Editing a minibinder against a Flavobacteriaceae adhesin-like protein

The starting design is a 71-residue minibinder whose strands and loops rest against a surface-adhesin protein E-like domain-containing protein from Flavobacteriaceae. All structures and binding outcomes here are computed, not measured.

Target sequence: MKYLIILFFAFYLNANSQTSDWKLLNENEEYKLFTRDHSDKAAWYKIEYKKIKVNETIFGNKQKIKKILILHKFDCENKMIGTLAEISYDENGDTIDSNDYGKYADLENVIPDSLGEMILFKFCN

Starting binder: MRRLREFRVGTMRKENAVVLRLRAVDSDLSSSVELPDEEFEAMAERPGVYEQPEGLILVFDADGEVYAAKE

This is the structural model for those sequences.
Amino acid sequence: MKYLIILFFAFYLNANSQTSDWKLLNENEEYKLFTRDHSDKAAWYKIEYKKIKVNETIFGNKQKIKKILILHKFDCENKMIGTLAEISYDENGDTIDSNDYGKYADLENVIPDSLGEMILFKFCN
Amino acid sequence: MRRLREFRVGTMRKENAVVLRLRAVDSDLSSSVELPDEEFEAMAERPGVYEQPEGLILVFDADGEVYAAKE
Repeated sequence: MKYLIILFFAFYLNANSQTSDWKLLNENEEYKLFTRDHSDKAAWYKIEYKKIKVNETIFGNKQKIKKILILHKFDCENKMIGTLAEISYDENGDTIDSNDYGKYADLENVIPDSLGEMILFKFCN
Repeated sequence: MRRLREFRVGTMRKENAVVLRLRAVDSDLSSSVELPDEEFEAMAERPGVYEQPEGLILVFDADGEVYAAKE
């Protein structure tokens, strides 16, 4: 009886460990910003707009952005940030744009008083 | 005859391509355009004016800066 209960708990825990956990970092009148763990030097960031953000392309088309995912890498010692990937979505969940920079991502110094500085400080501390 | 809209250009590299991030100098208009890696490097090695599809013009100067314009 006791050993059967233990086996069920182990199976339950393994199944639940595959769910992703987004944590709220910041919120204002325009969007919510979330983070999710990735590695010891990188994290996912999600921007969810409260109202569709309209971006007009140079060709006159309008992109209606609902959500942006960004994978950032960090150099905490030198206070640098880079972009490994970025994906944007419309209100229907369809991909508007998607870029995977991977190993080609450059590190840049964070700009003082920027969103990048805030996420770096939170990631590195 | 027609006025060209000017853009500042940022670059981000990825596998086999360069993403050009265009930001208008006189408004909040912005866009991204992707070029094959070999095309970008060839333009960077030979400064000048390059016409692209749909009326986009890229300018590579001798200092290695990239600019863009469109009608």

The binder covers two patches. Its F7, L29, S31, E54 and K70 gather around the target's E56 to F59, with S31 hydrogen bonding to the backbone of I58. Its M12 through E15, along with V19, lie against the target's Y101 and Y104. There, binder K14 hydrogen bonds to target N99, and binder R21 forms a salt bridge with target E86. Every edit is made to the best binder so far, the working design.

The E54K variant looks like a wash in the prediction. Lysine lies against the target's F59 just as glutamate did, which suggests that charge matters little at this loop position. E54 stays.

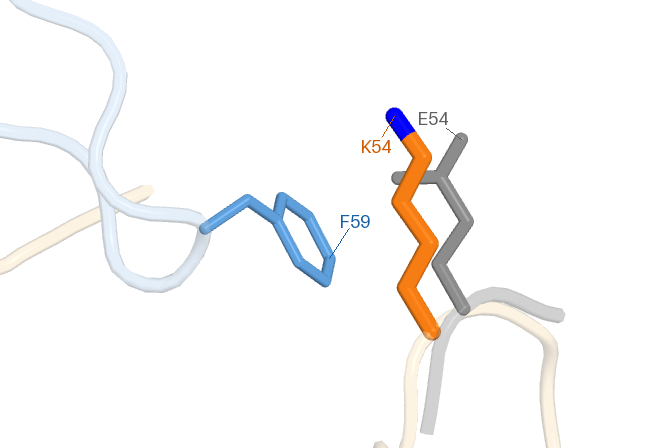
E54K beside target F59, with the old side chain gray, the new one orange and target residues blue. Each close-up shows one of several predicted models, with close polar atoms joined by dashes; some don't hold up in repeat predictions, and the text doesn't count them.

When E15I, V19W and S30Y are applied together, predicted binding weakens sharply. Binder E15 touched target Y104, V19 touched Y101, and S30 only grazed E56 and T57. The variant has no reliable placement on the target. Two much larger rings could crowd the interface, but no single edit can be blamed.

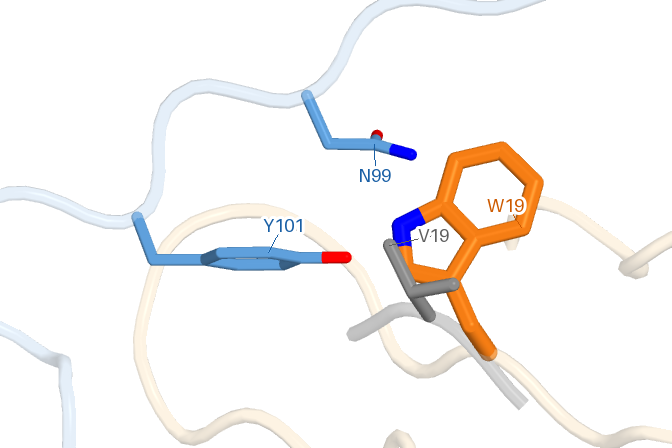
V19W overlaid on the earlier pose, near target N99 and Y101.

Consider K14E: predicted affinity is far lower. The lysine donated a hydrogen bond to target N99 and lay along Y101, and with glutamate the binder no longer docks convincingly. This lone edit marks K14 as important. Glutamate cannot donate that bond, and its charge may be unwelcome near the target's D100.

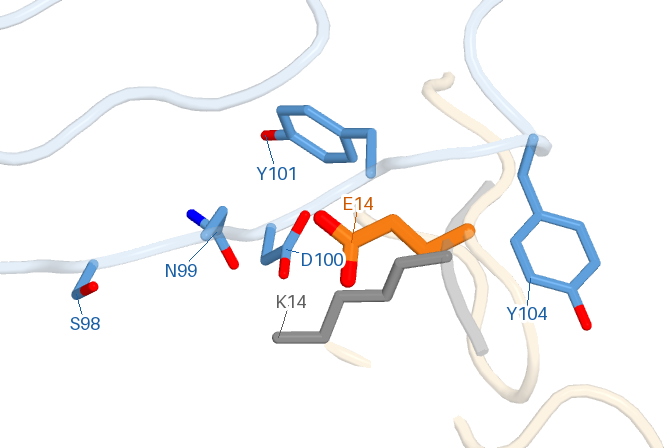
K14E on the earlier pose, with target N99, D100 and Y101.

Together, F7W and E15L make a much poorer binder in the model. F7 sat against target I58 and E15 against Y104, and the new complex is too uncertain to read. Greasier side chains might seem to suit these partners, yet this pair is not tolerated.

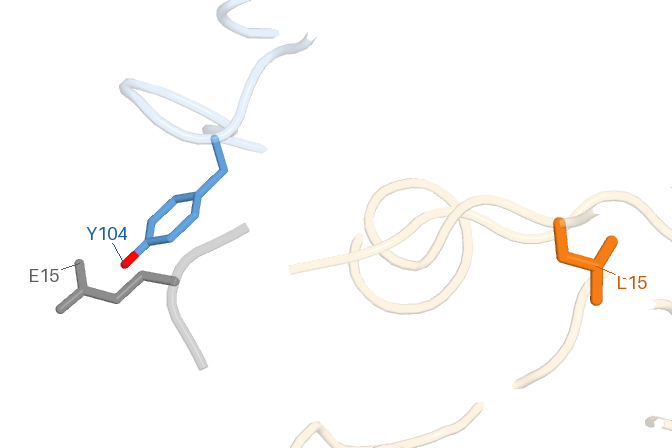
E15L overlaid on the earlier pose, beside target Y104.

Set against the working design, the M12W, K14W and E15W variant is predicted to be far inferior. The original residues covered the target's T83, N99, Y101 and Y104, and no dependable arrangement replaces them. Three tryptophans may be too bulky here, though losing K14 could be enough.

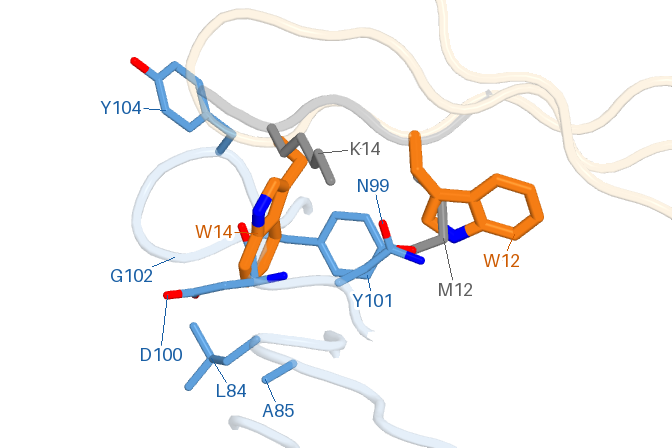
M12W and K14W on the earlier pose, near target N99, Y101 and Y104.

With F7Y, predicted affinity roughly matches the working design. Both rings rest on target I58, so the added hydroxyl seems to be tolerated without contributing much. F7 stays in the working design.

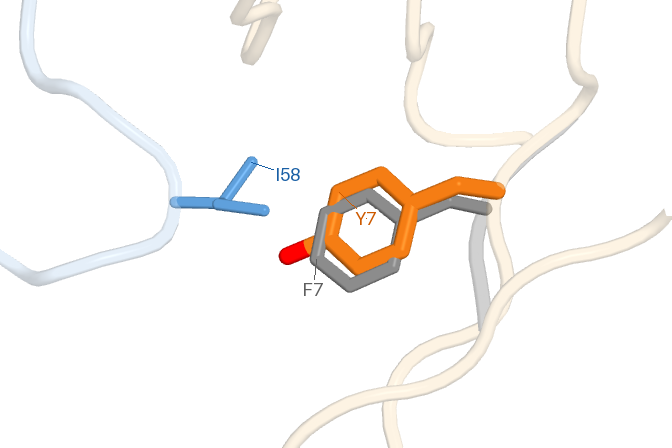
F7Y next to target I58.

The M12F, L56H and K70N variant looks like a big step backward in the prediction. M12 lay against target T83 and Y101, L56 brushed I58, and K70 reached across I58 and F59. The model cannot place the variant with confidence. Both patches change at once, so the cause stays open.

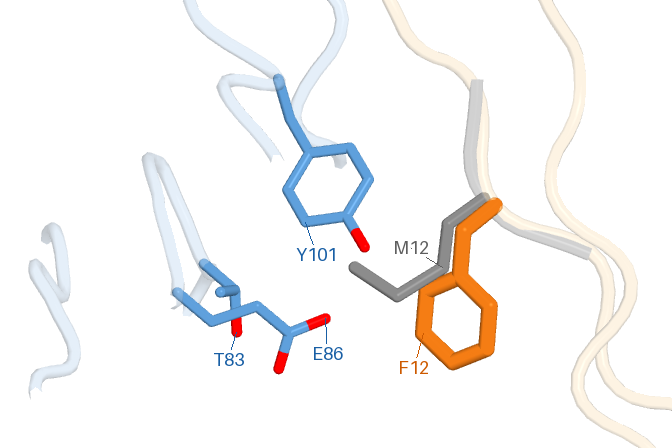
M12F on the earlier pose, among target T83, E86 and Y101.

Apply K14M, L29Y and S31L, and binding should weaken greatly. No trustworthy pose remains. Methionine keeps much of lysine's length but lacks the amine for bonding to target N99. The other edits put larger side chains where L29 and S31 fitted against E56, T57 and I58, and could also contribute.

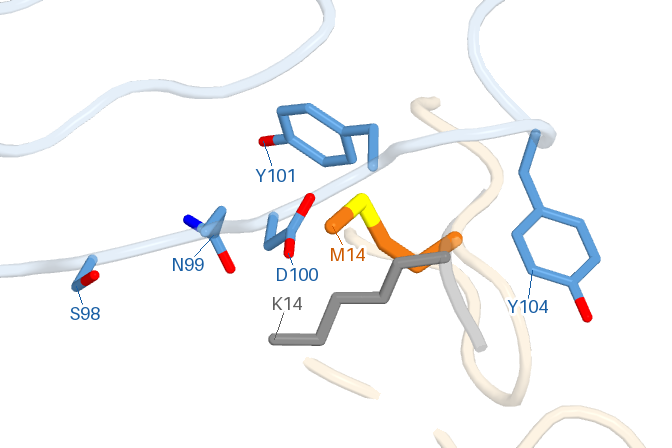
K14M overlaid on the earlier pose, near target N99 and Y101.

Take K14R, E15L and L29R: computed affinity falls far below the working design. The old contacts with the target's N99, Y101, Y104, E56 and I58 give way to an unresolved complex. Keeping a positive charge at position 14 is not enough in this combination, although arginine is not tested alone.

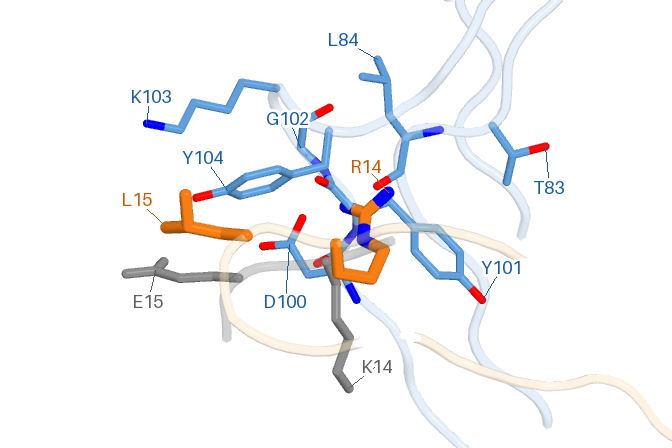
K14R and E15L on the earlier pose, near target D100, Y101 and Y104.

L29I with E54P gives an about equivalent binder in the model. Isoleucine keeps the contact with target E56 but lets go of I58, and proline only skims F59. Meanwhile, the backbone of binder S30 gains a hydrogen bond to target N55. These changes may offset each other, and neither edit is kept.

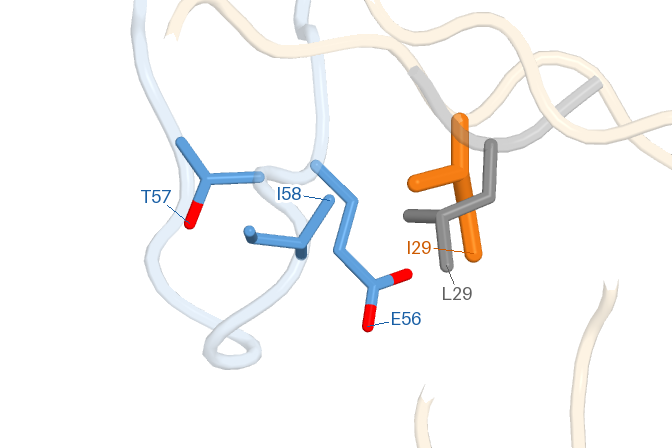
L29I alongside target E56, T57 and I58.

The F7T and K14A variant is predicted to bind far less well than the working design. It removes the ring that met target I58 and the long side chain that reached N99 and Y101, leaving no credible docking. Shrinking side chains on both patches plausibly takes away too much support.

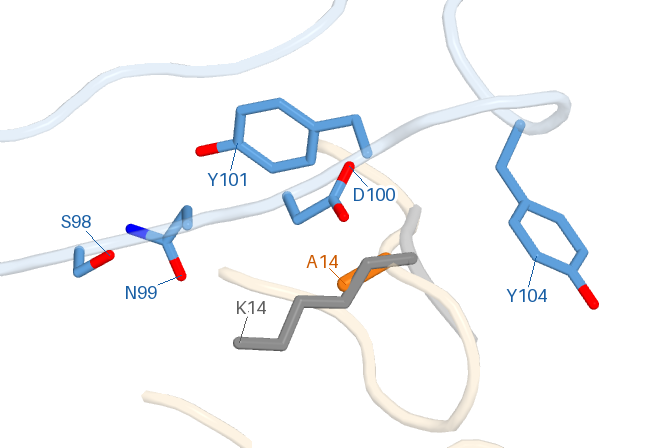
K14A on the earlier pose, with target N99 and Y101.

With L29N, predicted affinity rises a great deal. Leucine touched target E56 and I58. Asparagine gives up I58, stays against E56 and hydrogen bonds to its backbone, while the binder's S30 backbone bonds to N55. That second bond also appeared in the L29I variant without a net gain, so the bond to E56 is the likelier explanation. A short amide suits exposed backbone at a strand edge. L29N joins the working design.

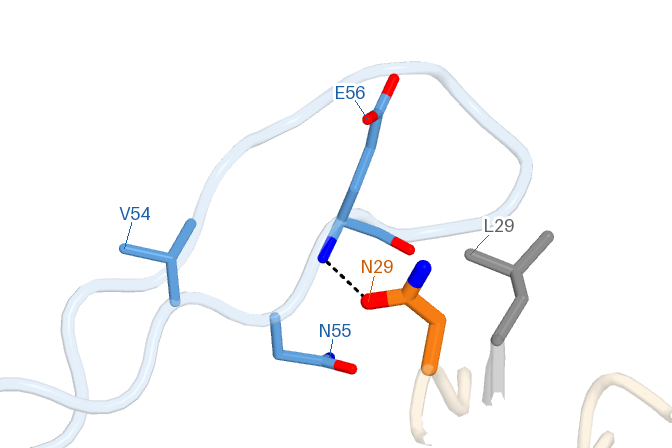
L29N near target V54, N55 and E56, with the old binder overlaid on the new pose.

The E15I and L22F variant looks like a large setback in the prediction. E15 lay against target Y104, L22 had only a glancing contact with I58, and the variant's placement is unreliable. Every hydrophobic replacement of E15 so far has fared badly, but always alongside other edits, so the case against them is circumstantial.

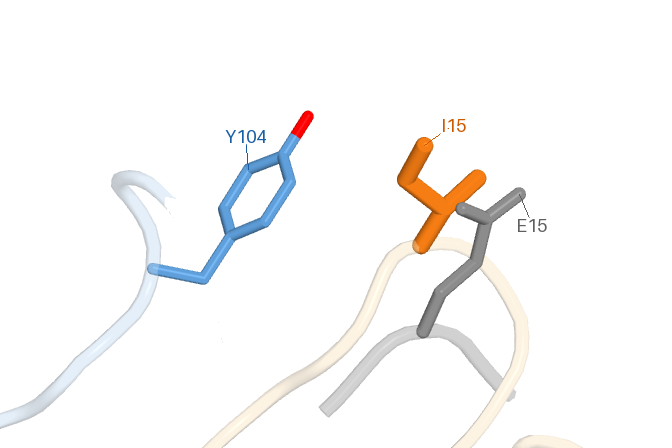
E15I beside target Y104.

When G10K and D37A are applied, binding is expected to strengthen. Glycine had no consistent contact, whereas lysine reaches target E108 and forms a salt bridge. Position 37, in a binder helix, makes no lasting contact before or after, and binder L56 loses its contact with I58. The salt bridge is the natural explanation, though the edits are not separated. Both carry forward.

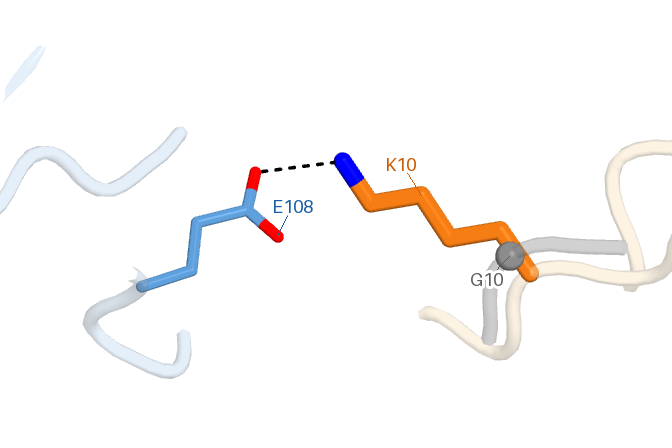
G10K with target E108.

Now consider F7Y, L22I and S30T: predicted affinity is higher than in the working design. Tyrosine keeps the contact with target I58, and isoleucine settles against I58 where leucine hardly reached it. Threonine preserves the backbone bond to N55, and binder L56 now meets F59. Since F7Y alone was neutral earlier, closer packing around I58 and F59 through the other edits is a reasonable guess. All three are kept.

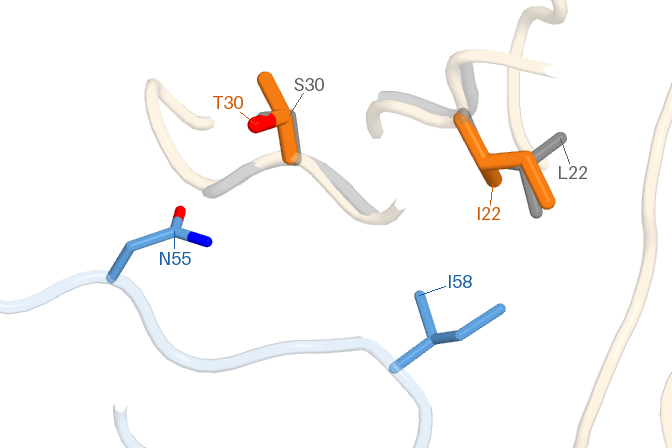
S30T and L22I with target N55 and I58.

K14S makes a poorer binder in the model. Serine still touches target Y101, but the hydrogen bond to N99 is gone, presumably because the side chain is too short. This agrees with the other replacements at position 14, and the lysine stays.

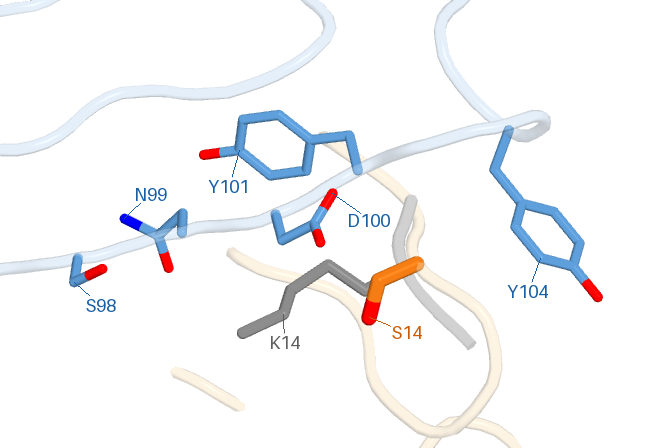
K14S near target N99 and Y101.

The best design overall carries F7Y, G10K, L22I, L29N, S30T and D37A. It has a confidently modelled interface and is predicted to bind far better than the start.

Final binder: MRRLREYRVKTMRKENAVVLRIRAVDSDNTSSVELPAEEFEAMAERPGVYEQPEGLILVFDADGEVYAAKE

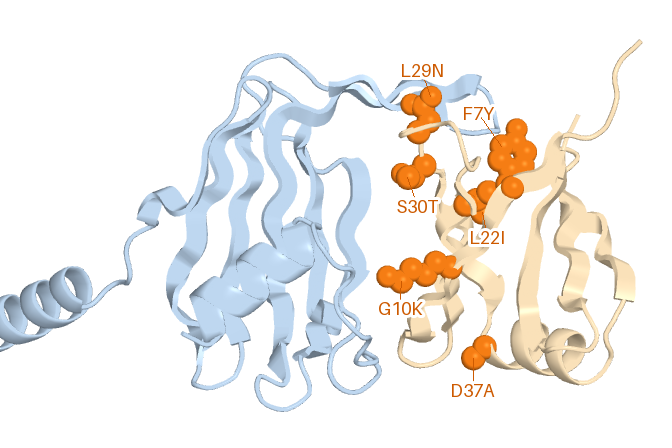
The final complex, with the target pale blue, the binder pale orange and side chains changed from the start as orange spheres.

The predictions favor a binder that meets the target's N55 to I58 stretch with hydrogen bonds. That means a short amide at binder position 29 for the E56 backbone, the backbone of position 30 for N55, and S31 and K70 for the I58 backbone. The target's I58 and F59 also want snug nonpolar contact, supplied by a phenylalanine or tyrosine at 7, by I22, V33 and L56, and by the long chain of K70. Position 54 accepts either charge.

On the other patch, the predictions favor lysine at 14, which reaches N99 while lying along Y101. M12, R13, E15 and V19 cover the two tyrosines, and K10 and R21 pair with the acidic E108 and E86. Avoid an acidic or short side chain at 14, and be wary of adding bulky or greasy residues around Y101 and Y104, though that warning rests only on combined edits.